Tuning a minibinder against an Actinoplanes Clp R domain-containing protein

The target is a Clp R domain-containing protein from Actinoplanes, possibly one domain of the full protein. Its binding site spans helices and loops, where hydrophobic side chains lie among several arginines.

Target sequence: MAVAAPEITELLGVFDITPAVLRAVLRERVIGDGPAPPVAAVIRGHESLALTAGLRAALVRCAAYHSGKRTSQQLLATILDDPGTGAVTLLRFCGADVEAVRRALRTGQLPGRTERLPEALGAVRDRLIGRQQYRGRGPRDFLISLFTRANVNYAADPVLWASLEADDVAKRHGRVTRTDDVLLAMVTTFEVAEAYPHLTGGAAELYDGIRRLLAGVDRDELVAAAATEPGDDEVPLRSLLRHGPGRPHDTAALLEALTAHPGTRAARVLRAVGGYPLLTARTPVPVGSGA

The starting binder, a 79-residue minibinder: MTIKEKKEILKKMEKNFEFDIEDIEDGLDFIKGLAEANGDKELYEAYKILRDGVKDGKAPDDNFFDIGERILDLQEKQQ

All structures and mutation effects here are computed predictions, not measurements. Each candidate is built from the best design so far, the baseline, and compared with it.

Introducing G27D into the binder sharply decreases its predicted affinity. The binder's Gly27, in helix 2, just grazes the target's Arg140, Leu143 and Ile144, and with aspartate there the complex cannot be modelled reliably. The spot probably has little room for a side chain, especially a charged one.

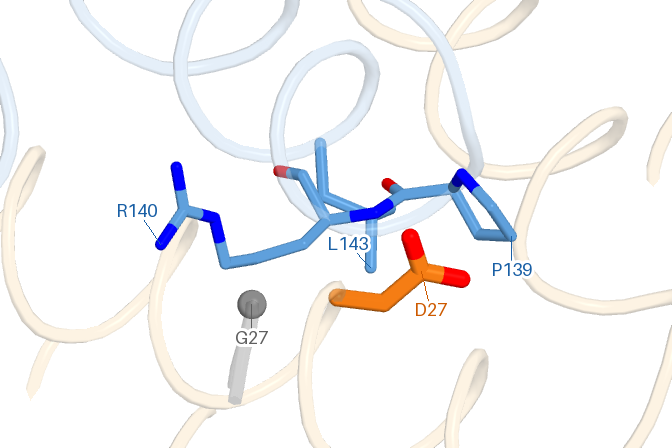
G27D is overlaid near the target's Pro139, Arg140 and Leu143, with the old residue gray, the new one orange and the target blue. Only one of the repeated predictions is pictured each time, with dashes for its possible hydrogen bonds; the text follows the consensus of the predictions, so the two can differ.

Carrying L28E, the binder is predicted to interact far more weakly than the baseline. Leu28, also in helix 2, only brushes the target's Leu143, yet glutamate leaves no dependable pose. So light a contact hardly explains the loss; the leucine may also support the binder's fold.

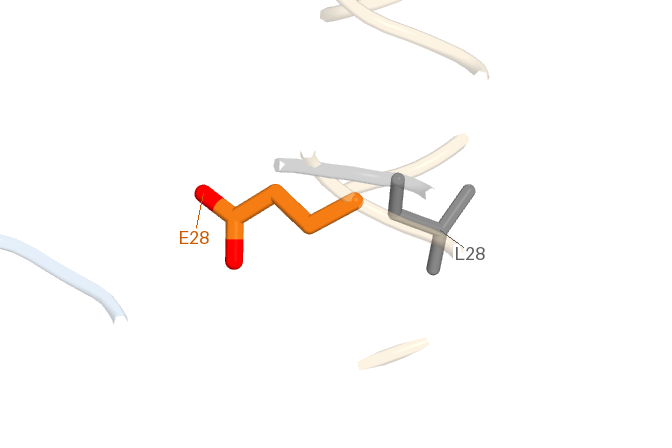
L28E is overlaid on the baseline, with no target residue close enough to draw.

For the N38P variant, we'd expect much weaker binding. Asn38, late in helix 2, lies against the target's Asn153 and hydrogen-bonds to its backbone. Proline cannot donate that bond and tends to distort helices, which may be why no convincing complex emerges.

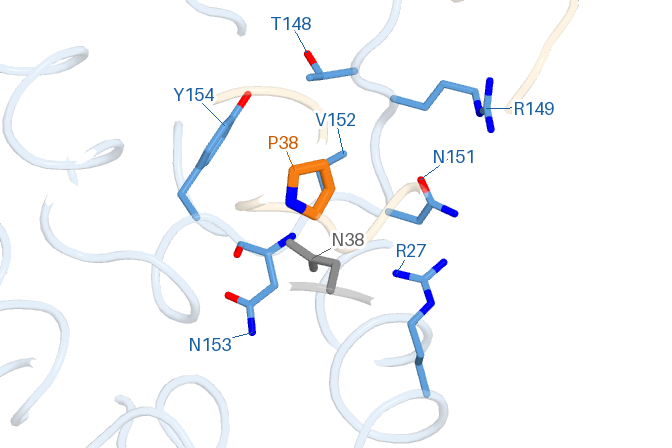
N38P is overlaid near the target's Val152, Asn153 and Tyr154.

With F30E, G33H and L34W together in helix 2, the predicted binding outlook is negative. Phe30 and Leu34 cover a largely hydrophobic target patch including Ile144, Val152, Tyr154 and Leu160, while Gly33 skims Asp157, Leu160 and Arg247. The candidate has no reliable pose. Added charge or bulk could be responsible, but no mutation can be singled out.

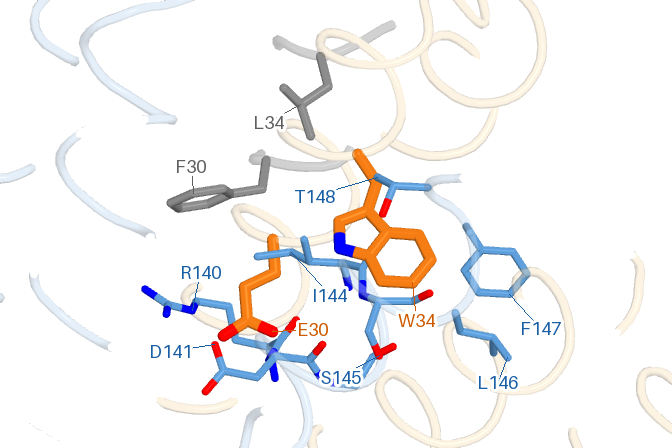
F30E and L34W are overlaid with target residues including Arg140, Ile144 and Phe147.

Put simply, K6A should make this binder stick far less tightly. Lys6, in helix 1, rests on the target's Leu146 and hydrogen-bonds to its backbone. Alanine has neither the reach nor the amino group for this, and the model finds no secure placement.

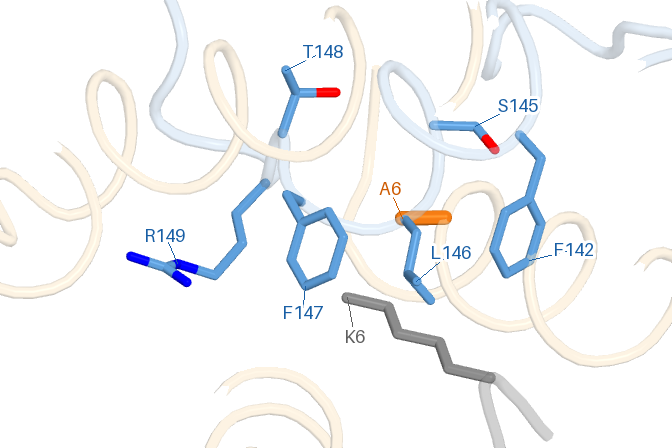
K6A is overlaid near the target's Ser145, Leu146 and Phe147.

Introducing D29Y increases predicted affinity. In helix 2, Asp29 forms a salt bridge with the target's Arg247, whereas tyrosine lies against both Arg247 and His243. A broad ring seems to suit this loop better than a small charged group. This candidate becomes the baseline.

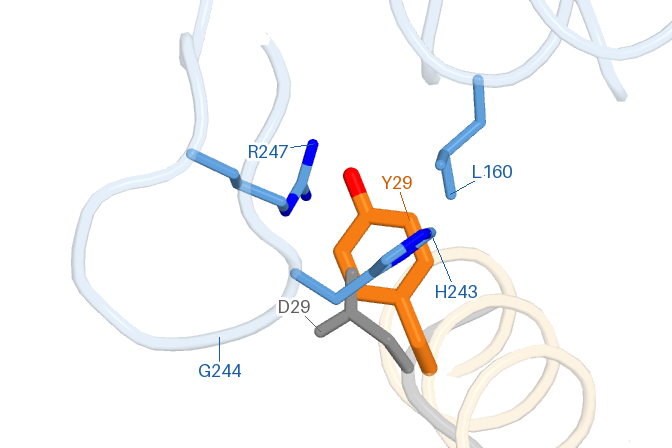
D29Y is shown beside the target's His243, Gly244 and Arg247.

Carrying K32M, the binder forms a much stronger predicted interaction. Neither lysine nor methionine at this helix 2 position keeps a steady hold on the target, so the effect appears indirect. The binder shifts, bringing its Leu10, Phe19 and Ile31 against the target's Phe147, Phe142 and Thr148, respectively. Its Glu22 loses a salt bridge to Arg238, and its Asp26 leaves Arg140. K32M joins D29Y in the baseline.

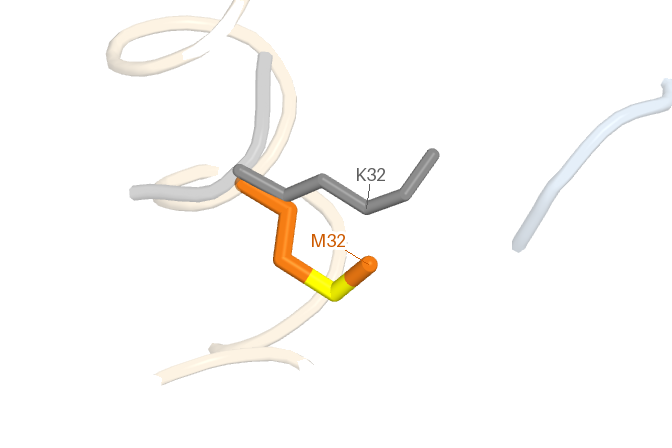
K32M is shown with no target residue close enough to draw.

For the D26Y variant, we'd expect far weaker binding than the baseline's. Asp26, in helix 2, sits against the target's His243 and hydrogen-bonds to it, while tyrosine makes no lasting contact. A compact polar group apparently fits here in a way a large ring cannot.

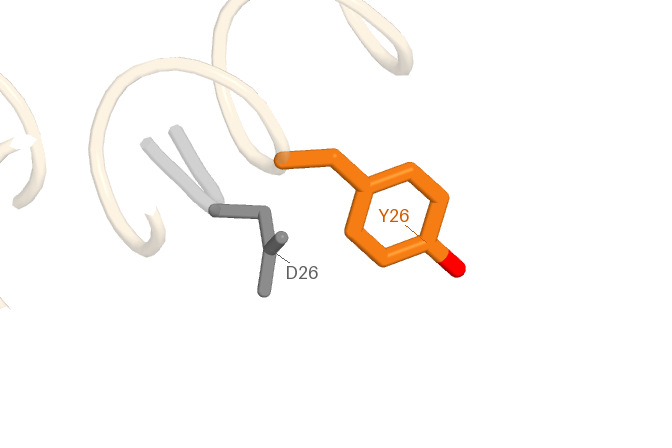
D26Y is shown in the candidate's pose, with no target residue close enough to draw.

The predicted outlook for F19L, Y29D and F30K combined is weaker binding. The pose shifts, and binder residue 19 trades the target's Pro139 and Phe142 for Leu143. Asp29 keeps His243 and Gly244 but loses Pro245. Lys30 forms a salt bridge with Asp167 and touches His243, abandoning the patch around Ile144 and Leu160 that phenylalanine covers. The new bridge seemingly cannot offset the lost packing, though the mutations' shares are unclear.

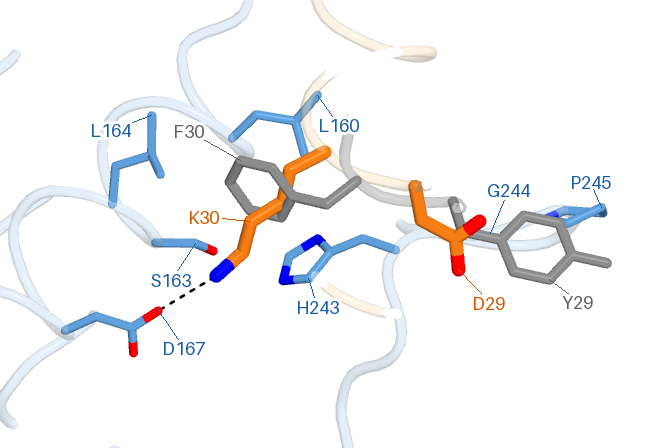
F30K and Y29D are shown near the target's Leu160, Asp167 and His243.

On its own, F19L is predicted to loosen the binder's grip. Phe19, in the loop after helix 1, contacts the target's Pro139 and Phe142. Leucine holds neither, and the binder's Leu10 also loses Phe147. In both Leu19 candidates, the smaller side chain seems unable to stand in for the ring.

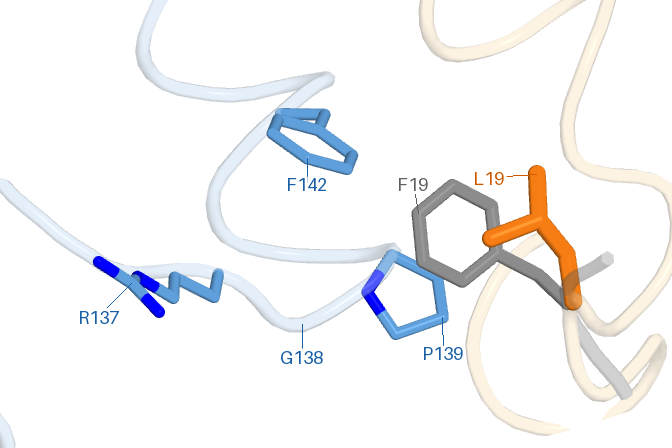
F19L is shown near the target's Pro139 and Phe142.

Introducing L34K greatly decreases predicted affinity. Leu34, in helix 2, nestles among the target's Ile144, Val152, Tyr154 and Leu160, and lysine yields no trustworthy pose. Burying a charge in such oily surroundings is probably costly.

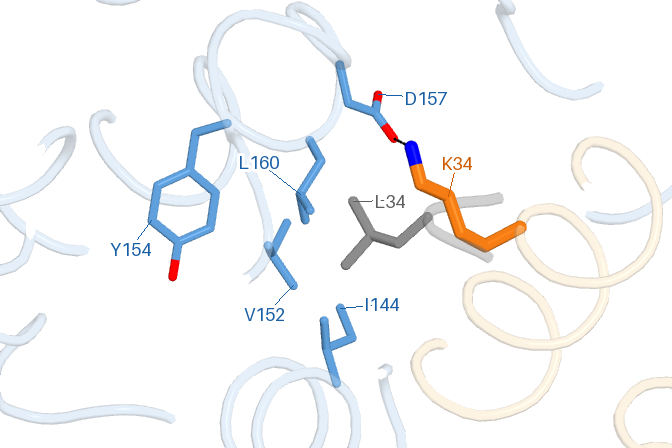
L34K is shown with the target's Ile144, Val152, Tyr154 and Leu160.

Carrying M13F, D23E and Q75M, the binder is predicted to interact more strongly than the baseline. Phe13, in helix 1, keeps methionine's contact with the target's Phe142. The longer Glu23, in helix 2, retains Pro139 and the salt bridge to Arg238 while also pairing with Arg242. In helix 4, Met75 exchanges glutamine's hydrogen bond to the Phe147 backbone for packing against Phe147 and Thr148. The binder's Asn38 also gains a hydrogen bond to Arg27. Credit cannot be divided, and all three mutations enter the baseline.

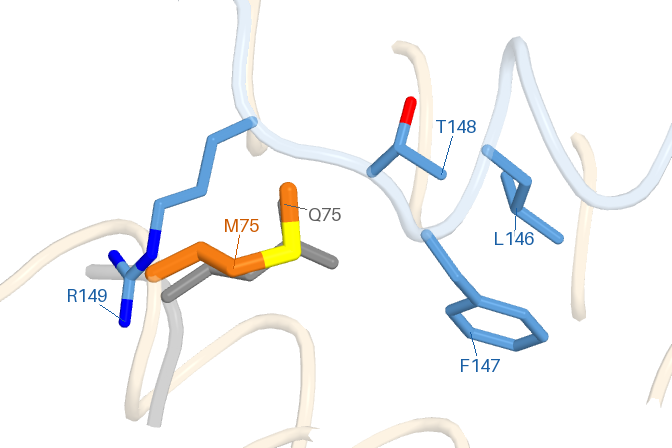
Q75M is shown beside the target's Phe147 and Thr148.

For the variant with Y29H, I31Y and L50A, we'd expect much weaker binding. His29 keeps tyrosine's partners, but Tyr31 loses the target's Leu143, and Ala50, in helix 3, no longer reaches Phe147. Elsewhere, the binder's Phe19 gains Leu143, its Glu23 and Ile24 leave Pro139, and its Lys6 loses a hydrogen bond to Ser145. Disturbed hydrophobic packing is a plausible cause, though no mutation is isolated.

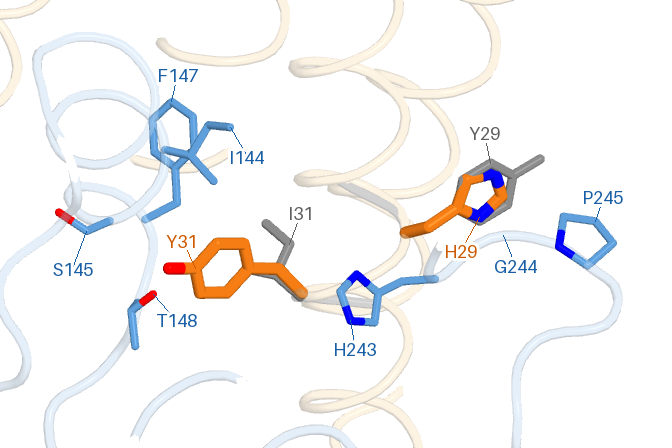
I31Y and Y29H are shown with the target's Ile144, Thr148 and His243.

Tried on the current baseline, D26Y has a strongly negative predicted outlook. Asp26 now forms a salt bridge with the target's Arg242 and hydrogen-bonds to the side chain and backbone of His243. With tyrosine the pose is uncertain, again suggesting that this loop favors a small acidic partner here.

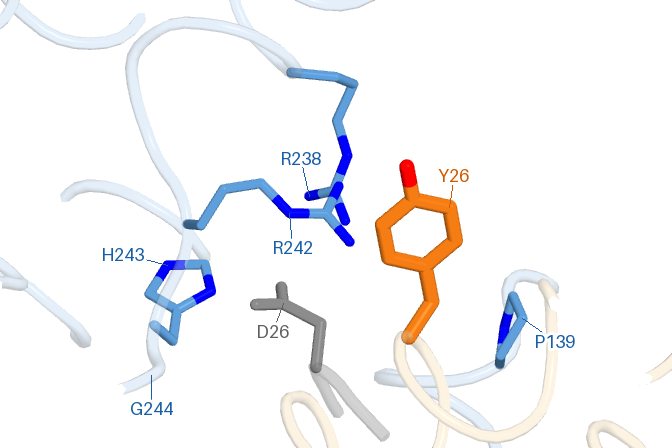
D26Y is overlaid near the target's Arg238, Arg242 and His243.

Together, L10Y, L28Y and G68R should make the binder stick far less tightly. Leu10 rests on the target's Leu146 and Phe147, Leu28 now sits against Leu143, and Gly68, in helix 4, grazes Phe147. No credible complex results. Each replacement is larger, so crowding is possible, but the cause is unresolved.

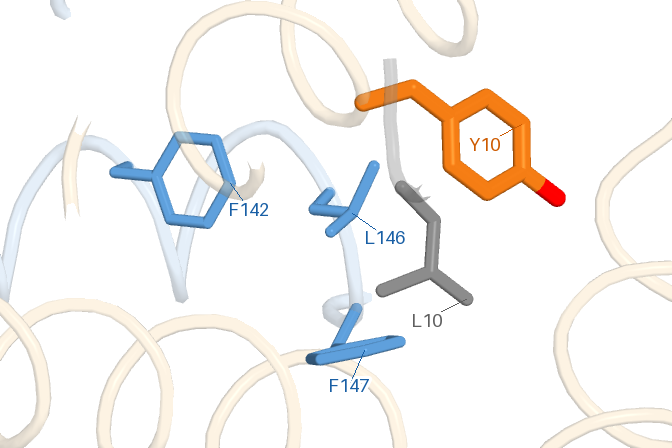
L10Y is overlaid near the target's Phe142, Leu146 and Phe147.

Introducing K6A into the current baseline sharply decreases predicted affinity. Lys6 now hydrogen-bonds to the backbones of the target's Ser145 and Leu146 while lying against Leu146. Alanine again leaves no reliable pose, suggesting that the lysine anchors helix 1.

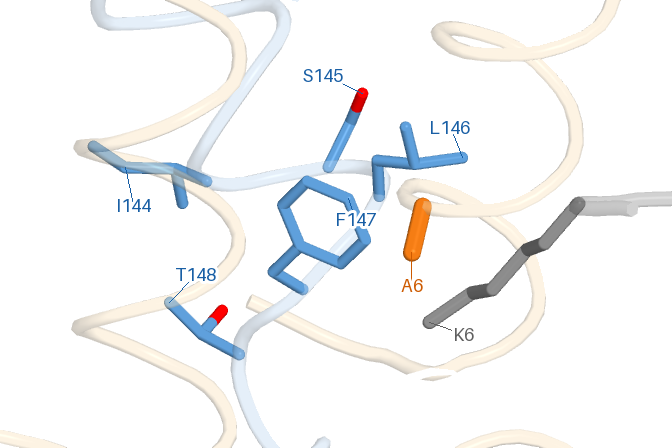
K6A is overlaid near the target's Ser145 and Leu146.

The best design carries M13F, D23E, D29Y, K32M and Q75M. Its interface is modelled with confidence, and its predicted binding is far stronger than the starting binder's.

Final sequence: MTIKEKKEILKKFEKNFEFDIEEIEDGLYFIMGLAEANGDKELYEAYKILRDGVKDGKAPDDNFFDIGERILDLMEKQQ

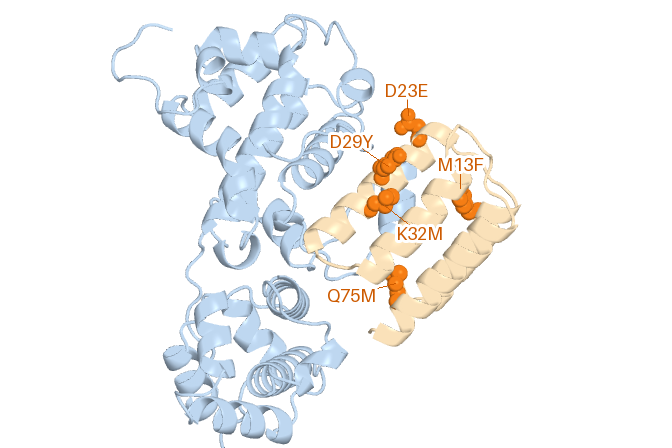
The final complex shows the target in pale blue, the binder in pale orange and the mutated side chains as orange spheres.

The predictions favor hydrophobic coverage of the target from Pro139 to Phe147. The binder's Phe19 and Phe13 meet Phe142, while Leu10, Leu50, Ile71 and Met75 surround Phe147. From helix 2, Leu28 and Ile31 cover Leu143, and Phe30 and Leu34 fill the patch around Leu160. Of these, single mutations support the ring at 19 and the leucines at 28 and 34.

Around that core, the predictions favor Lys6 and Asn38 for hydrogen bonds to the target's backbone, acidic residues at 23 and 26 facing Arg238, Arg242 and His243, and tyrosine at 29 against the His243 loop. Methionine is preferred to lysine at 32, despite making no steady contact. Changes to avoid include charge at binder positions 27, 28 and 34, tyrosine at 26, proline at 38, and smaller side chains at 6 and 19.